# Substitutions in a minibinder against signal recognition particle 19 kDa protein

The target was signal recognition particle 19 kDa protein.

Target sequence: MIRRNGFVIWPIYFDRALSWGKGRRVPLRLSSRSPTVEKLSRAARMLGWQVEVEAAAHPRMGWRKTGRLIVKPDKPLSKQAVIKTLAKELLEQEKRTIK

Starting binder sequence: EHEIIRIIFRIEDIIMDIIVEIARRLHNRIDKAVKKAAKLGKKAKKAAKKAAKKRKDRIDETADILYDIVDDIFDDLIDIVKKHHHH

The two are predicted to dock like this:
Amino acid sequence: MIRRNGFVIWPIYFDRALSWGKGRRVPLRLSSRSPTVEKLSRAARMLGWQVEVEAAAHPRMGWRKTGRLIVKPDKPLSKQAVIKTLAKELLEQEKRTIK
Amino acid sequence: EHEIIRIIFRIEDIIMDIIVEIARRLHNRIDKAVKKAAKLGKKAKKAAKKAAKKRKDRIDETADILYDIVDDIFDDLIDIVKKHHHH
Repeated sequence: MIRRNGFVIWPIYFDRALSWGKGRRVPLRLSSRSPTVEKLSRAARMLGWQVEVEAAAHPRMGWRKTGRLIVKPDKPLSKQAVIKTLAKELLEQEKRTIK
Repeated sequence: EHEIIRIIFRIEDIIMDIIVEIARRLHNRIDKAVKKAAKLGKKAKKAAKKAAKKRKDRIDETADILYDIVDDIFDDLIDIVKKHHHH
């Protein structure tokens, strides 16, 4: 069943190695060296948002593909605000794993 | 109030989508030019790829700057609307 009441978020949106023409959706200062569905899911859950991972329905193939998220924020936000907020939280969590 | 903020967010989304689309279309044009140069030979292909990388990097740098400008403008706009609504 396809859900239509959340935002589709791809890890490539946040990937520092990718150009805007290849799918990046944030500037380099907000981008991550290693964006994954796992990290983004954790970031969304820390924000209190509902998150569903697609491609996890195929565990053998999920490791070959980036996967994607369906994210429903806890209040009305634009897609750009969701992407920006996720990007900031992802970077904050990457800082914590270094400590 | 809330309706004005929602309209502002929608406009920001449209502007960001335009930036993304322009960058993508420019990247595609550059890729097509590399394909045409590749038909002329190995030296032409190598030169075209080097030039294409420089042009794509410039496009991306411009998009990063435009994102920051738009983000700052709309953050300021939201703040103004919230202050005006506060008694």

Every structure and binding effect described here was predicted by computation, not measured.

## His27 to Gln and Asp68 to Trp

The first candidate changed His27 to Gln in the binder's first helix and Asp68 to Trp in its second. Predicted affinity increased greatly. The starting design had no reliable placement on the target, but now Gln27 hydrogen-bonded to the target's Ser19 and Gly21 backbone, while Trp68 lay against the target's Pro27 and Leu30. Polar anchoring and nonpolar burial could each have helped, though their effects were not separated. This candidate became the incumbent, the design on which further substitutions were made.

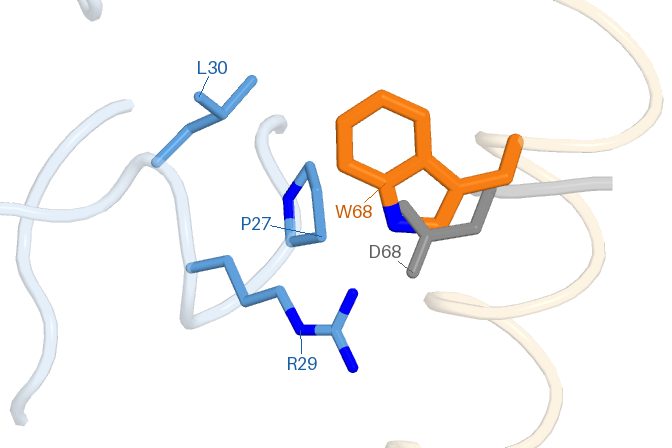
Asp68 to Trp near target Pro27, Arg29 and Leu30, with the old side chain gray, the new one orange and the target's residues blue. Each close-up shows one of several predicted models, with close polar atoms joined by dashes; some don't hold up in repeat predictions, and the text doesn't count them.

## Asp60 to Phe

Changing Asp60 to Phe in the second helix made the modelled interaction much weaker. The aspartate had touched target Ser19, hydrogen-bonded to the backbone of target Trp20 and formed a salt bridge with target Arg24. A phenyl ring can replace neither polar interaction, which may explain why the candidate could not be placed reliably.

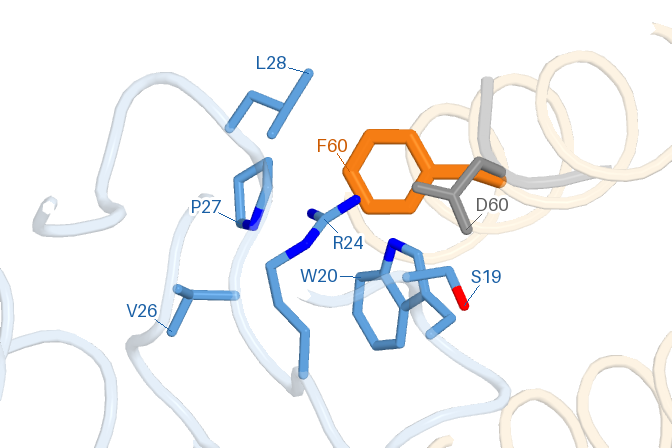
Asp60 to Phe, overlaid on the earlier design's pose, near target Ser19, Trp20 and Arg24.

## Ala23 to Val

With Ala23 to Val in the first helix, computed binding went up. Alanine had only grazed the target's Trp20 and Gly21, whereas valine rested against Trp20, its extra methyl groups probably filling spare room. Binder Asp60 stopped packing against that tryptophan and binder Tyr67 lost touch with target Gln80, but the candidate became the incumbent nonetheless.

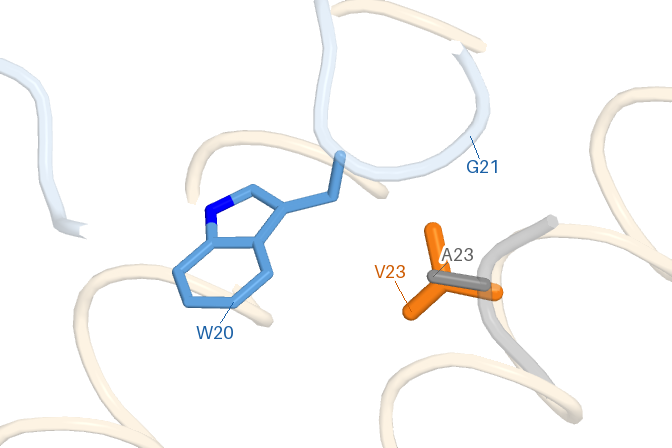
Ala23 to Val beside target Trp20 and Gly21.

## Asp71 to Glu

The candidate carrying Asp71 to Glu, in the second helix, was inferior by the score. Aspartate had both nestled against target Lys84 and paired with its charge. Glutamate kept only the salt bridge. Its extra methylene apparently spoiled the close fit, so preserving charge was not enough. Asp71 stayed.

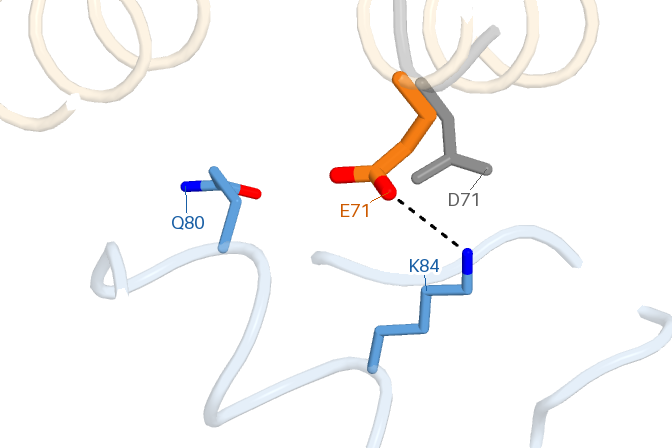
Asp71 to Glu near target Gln80 and Lys84.

## Met16 to Gln and Asp71 to Glu

When Met16 to Gln, in the first helix, was combined with Asp71 to Glu, predicted affinity decreased sharply. Met16 had lain against target Trp20 and Gln80, and Asp71 against target Lys84, but the candidate gave no dependable complex. Since Glu71 alone had cost less, the further loss probably came from putting a polar amide where methionine had covered an aromatic ring.

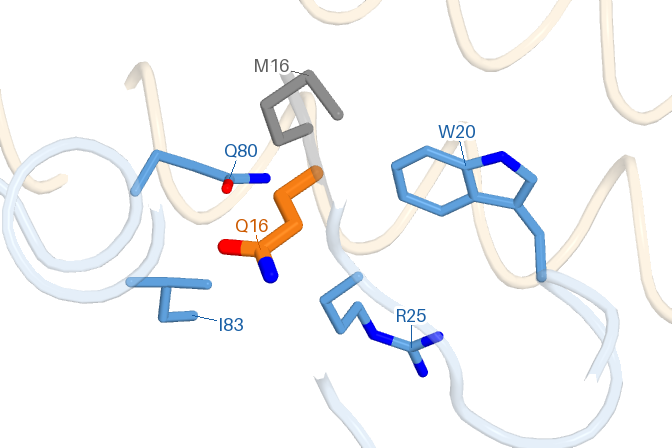
Met16 to Gln among target Trp20, Arg25, Gln80 and Ile83.

## Ala63 to Glu

Ala63 to Glu, in the second helix, sent computed binding far down. The alanine's methyl group had sat against target Trp20, and with glutamate the binder's position became uncertain. The site probably had too little room for a longer side chain, or too little water for a charged one.

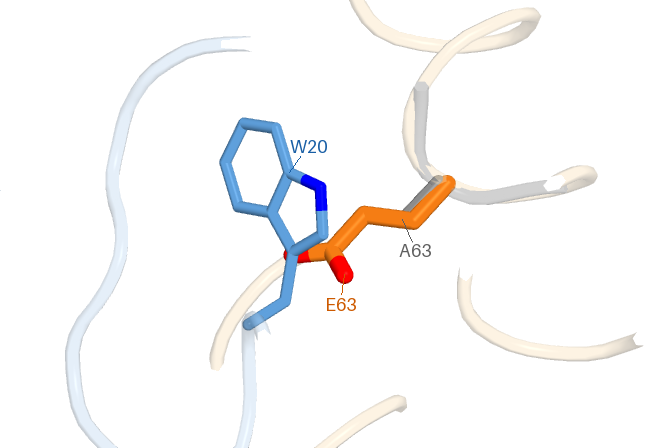
Ala63 to Glu, overlaid on the earlier design's pose, beside target Trp20.

## Tyr67 to Lys

After Tyr67 to Lys, one turn further along that helix, the modelled interaction got much weaker. Tyrosine had spanned the target's Trp20 and Pro27, and no trustworthy arrangement emerged with lysine. Flat aromatic rings suit both tryptophan and proline. Lysine lacks that surface, and its charge may also have been unwelcome on this arginine- and lysine-rich face.

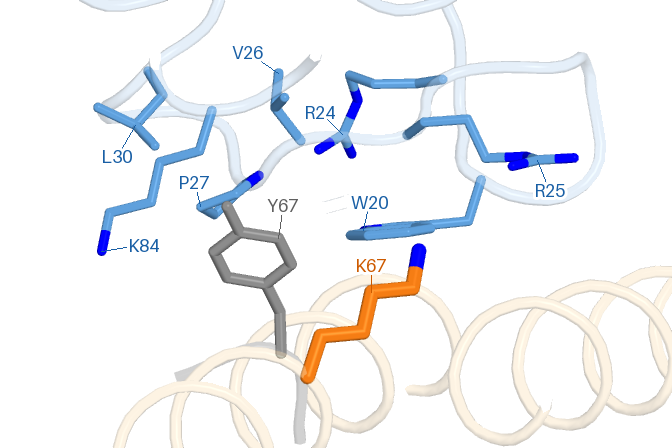
Tyr67 to Lys, overlaid on the earlier design's pose, near target Trp20, Arg25 and Pro27.

## Tyr67 to Gln and Trp68 to Asp

The neighboring substitutions Tyr67 to Gln and Trp68 to Asp gave a candidate that was far inferior by the score. Gln67 still touched target Trp20 and Pro27 and added a hydrogen bond to the backbone of target Arg25. Asp68 traded tryptophan's contacts with target Pro27, Arg29 and Leu30 for a salt bridge to Arg29. Elsewhere, packing was lost between binder Glu12 and target Gln80, and between binder Asp71 and target Lys84.

The new polar bonds seemingly could not repay the removal of both aromatic rings, although this candidate did not show which removal mattered more. The incumbent stood.

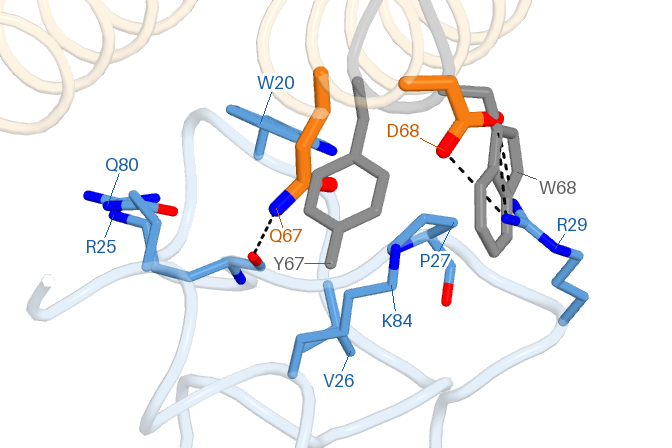
Tyr67 to Gln and Trp68 to Asp near target Trp20, Arg25, Pro27 and Arg29.

## Met16 to Ile

Met16 to Ile decreased predicted affinity by a wide margin. Isoleucine kept methionine's contact with target Gln80 but missed target Trp20. Binder Glu12 also lost its packing with Gln80, as did binder Trp68 with target Arg29. Together with the glutamine result, this suggested that position 16 needed both nonpolar character and the reach of an unbranched chain.

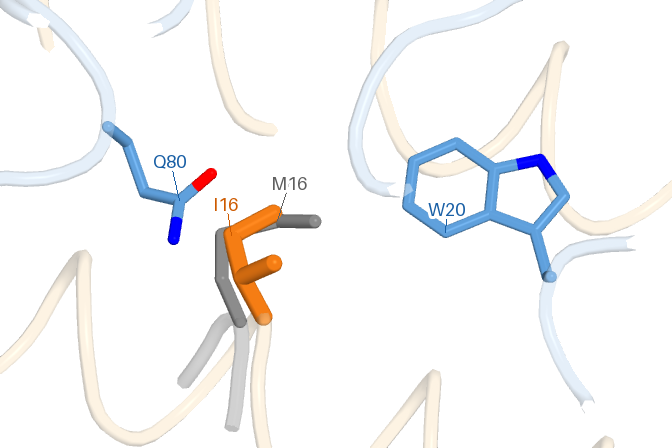
Met16 to Ile beside target Trp20 and Gln80.

## Asp64 to Leu

The next candidate changed Asp64 to Leu in the second helix, and computed binding went down steeply. On the target, the aspartate had hydrogen-bonded to Trp20 and the Leu28 backbone, paired with Arg24 and touched Pro27. Leucine has a similar branched outline but can make none of those polar bonds, the likely reason that no convincing complex formed in the model.

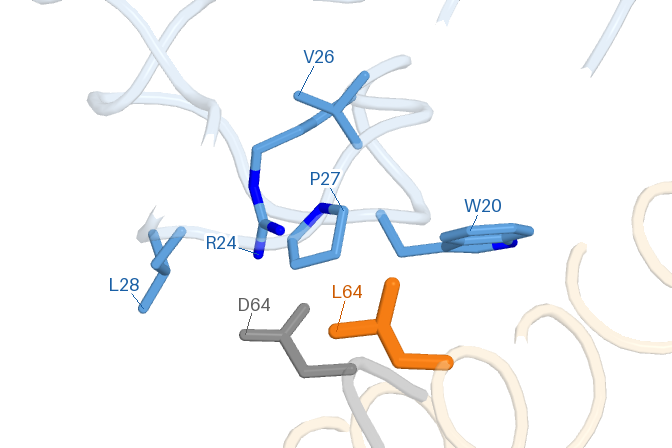
Asp64 to Leu among target Trp20, Arg24, Pro27 and Leu28.

## Gln27 to His and Asp60 to Glu

Reverting Gln27 to His while changing Asp60 to Glu left the modelled interaction far weaker. In the incumbent, Gln27 had bonded to target Ser19 and Gly21, and Asp60 to target Trp20 and Arg24. The candidate had no well-defined position. Glutamate may have overshot the aspartate's partners, or histidine may have fitted poorly, and the pair left that question open.

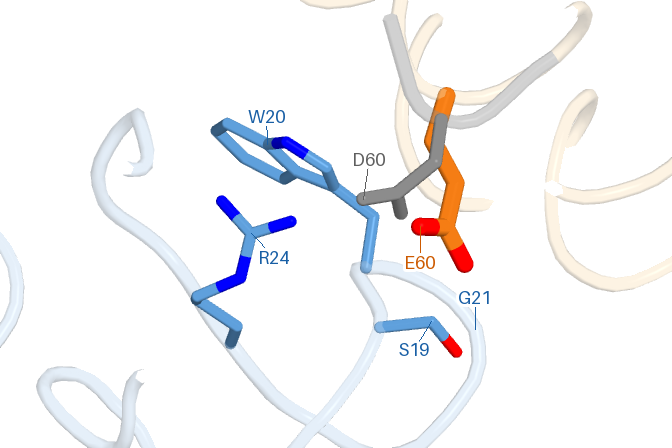
Asp60 to Glu, overlaid on the earlier design's pose, near target Ser19, Trp20 and Arg24.

## Phe9 to Asn and Trp68 to Asp

Phe9 to Asn, early in the first helix, was paired with Trp68 to Asp, and the result was superior by the score. Phenylalanine had leaned on the target's loop at Pro76, Leu77 and Ser78. Asparagine stayed against Leu77 and Ser78 and hydrogen-bonded to the Pro76 backbone, a plausible match for a loop with exposed backbone groups. Asp68 again exchanged tryptophan's packing for a salt bridge with target Arg29, while binder Val23 lost its contact with target Trp20.

Both substitutions entered the new incumbent, though neither could be credited alone. Because Asp68 was tolerated here, Gln67 became the likelier cause of the earlier loss when those two were paired.

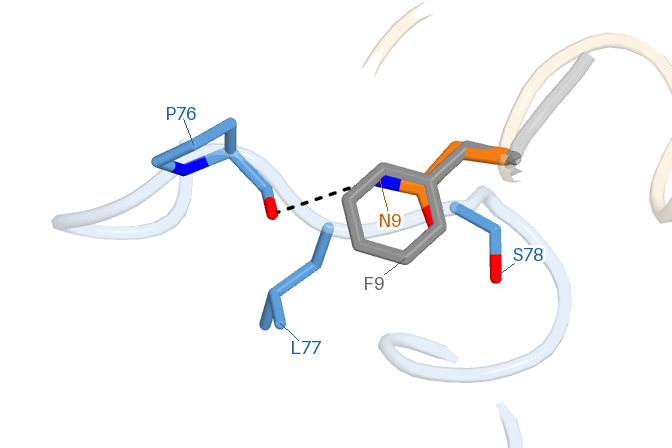
Phe9 to Asn beside target Pro76, Leu77 and Ser78.

## Lys45 to Ala and Asp76 to Glu

With Lys45 to Ala and Asp76 to Glu, both in the second helix, predicted affinity was essentially unchanged. Neither position held a lasting contact with the target before or after, which fitted the lack of effect. Neither substitution was kept.

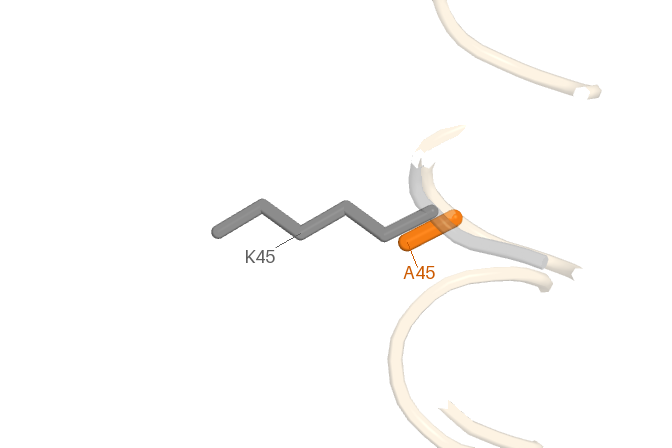
Lys45 to Ala, with no target residue near enough to draw.

## Asp13 to Ser and Asp31 to Glu

Two substitutions in the first helix, Asp13 to Ser and Asp31 to Glu, brought computed binding down heavily. Asp13 had sat against target Ser78 and Lys79 and hydrogen-bonded to the backbone of Lys79 and Gln80. Such sites near the start of a helix often suit a carboxylate. Serine merely brushed Gln80, and Glu31 lost the salt bridge that Asp31 had made with target Lys22.

Binder Asn9 also let go of target Pro76 and Leu77, and binder Glu12 lost its hydrogen bond to target Ser78. Asp13 may therefore have steadied its neighbors, but its share of the loss was not isolated.

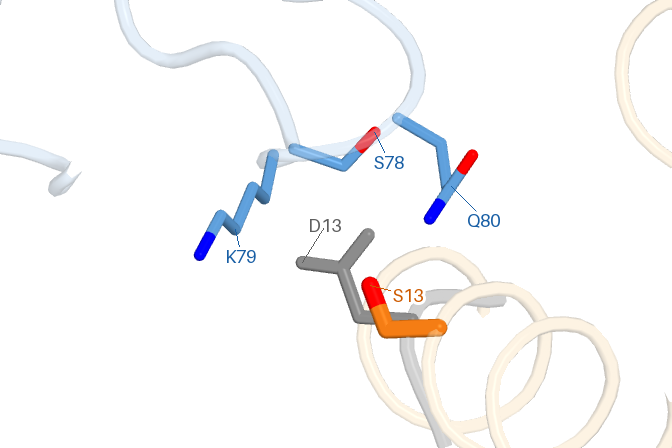
Asp13 to Ser near target Ser78, Lys79 and Gln80.

## Gln27 to Met and Asp60 to Tyr

Combining Gln27 to Met with Asp60 to Tyr caused a large decrease in predicted affinity. The binder could no longer be placed with any certainty. Methionine lacks the amide that had bonded to target Ser19 and Gly21, and bulky tyrosine lacks the charge that had paired with target Arg24. The earlier phenylalanine result suggested that a ring at position 60 could have been enough to explain the loss.

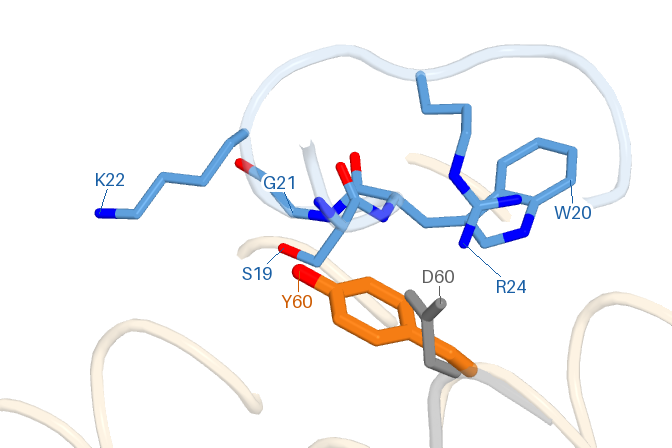
Asp60 to Tyr, overlaid on the earlier design's pose, near target Ser19, Trp20 and Arg24.

## Glu12 to Gln

Glu12 to Gln, in the first helix, left the modelled interaction about as strong as before. Like glutamate, glutamine hydrogen-bonded to target Ser78 and lay against target Gln80. Shape and hydrogen bonding thus seemed to matter more here than charge. The incumbent retained Glu12.

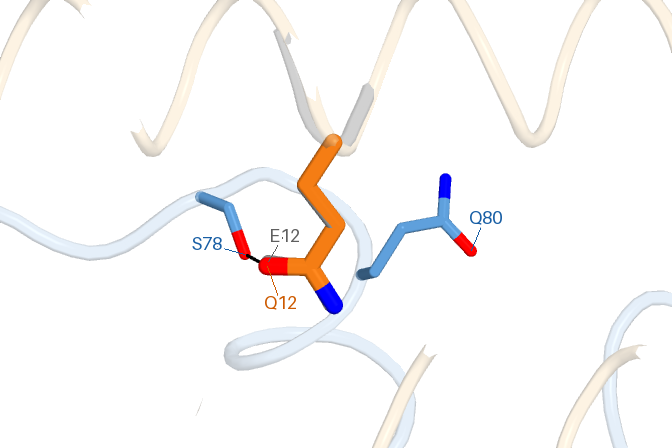
Glu12 to Gln beside target Ser78 and Gln80.

## Lys45 to Ala

Tried alone, Lys45 to Ala was level with the incumbent by the score and was not adopted. Neither side chain engaged the target consistently. This also implied that Asp76 to Glu had hidden no appreciable effect in the earlier pair.

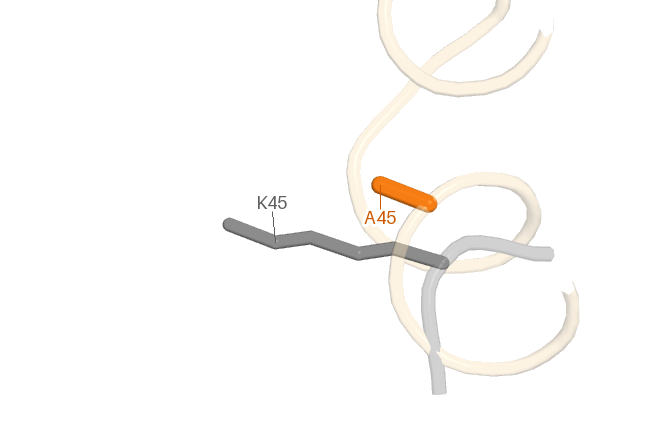
Lys45 to Ala, with no target residue within drawing range.

## Arg55 to Ala

After Arg55 to Ala in the second helix, computed binding hardly moved, and the incumbent stayed. Position 55 had no persistent target contact with either residue. Binder Gln27 nevertheless lost its hydrogen bonds to target Ser19 and Gly21. The local contacts did not explain that shift, but it hinted that those bonds were dispensable in this design.

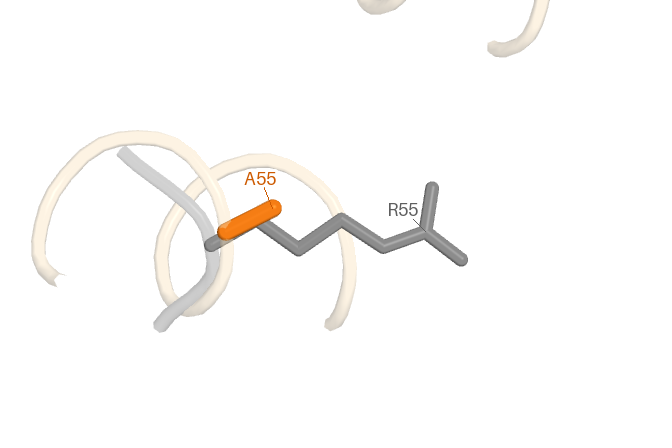
Arg55 to Ala, with no target residue close enough to show.

## The final design

The best design overall was the candidate that introduced Phe9 to Asn and Trp68 to Asp. It differed from the start by Phe9 to Asn, Ala23 to Val and His27 to Gln, since position 68 had returned to aspartate. Its predicted affinity was far higher than the starting design's, and its interface was modelled with confidence.

Final binder sequence: EHEIIRIINRIEDIIMDIIVEIVRRLQNRIDKAVKKAAKLGKKAKKAAKKAAKKRKDRIDETADILYDIVDDIFDDLIDIVKKHHHH

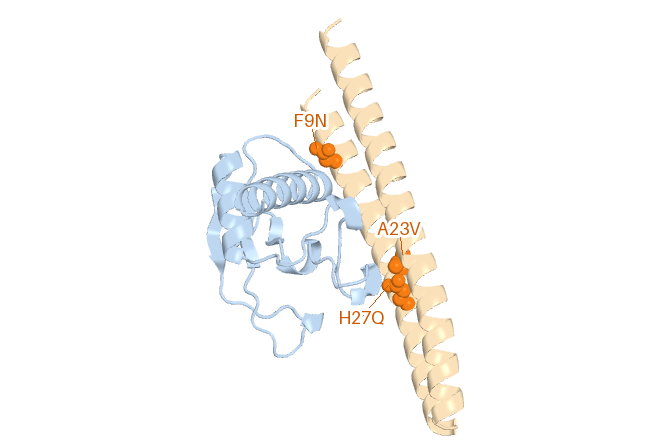
The whole final complex, with the target pale blue, the binder pale orange and the side chains that differ from the start as orange spheres.

## What the predictions favored against this target

The predictions favored a nonpolar cradle around target Trp20, formed by binder Met16, Val20, Ala63 and Tyr67. Position 16 appeared to need a long, flexible hydrophobic side chain, position 63 a small one and position 67 an aromatic ring. Val23 helped when introduced, although its contact with the tryptophan did not last.

Around this cradle, the binder's aspartates met the target's positive charges: Asp60 and Asp64 with Arg24, Asp17 with Arg25, Asp31 with Lys22, Asp68 with Arg29, and Asp71 and Asp75 with Lys84. Single substitutions supported aspartate at positions 60, 64 and 71, while Asp17 and Asp75 went untested. Binder Asn9, Asp13 and Gln27 added hydrogen bonds to the target's backbone, though each was tested only in pairs. Position 12 accepted either glutamate or glutamine, and positions 45, 55 and 76 tolerated the changes tried.

The predictions disfavored adding charge at binder positions 63 or 67, placing a polar or branched residue at 16, and replacing Asp60 or Asp64 with hydrophobic residues. Even lengthening Asp71 to Glu carried a cost, so the modelled target seemed to reward the reach of a side chain as well as its chemistry.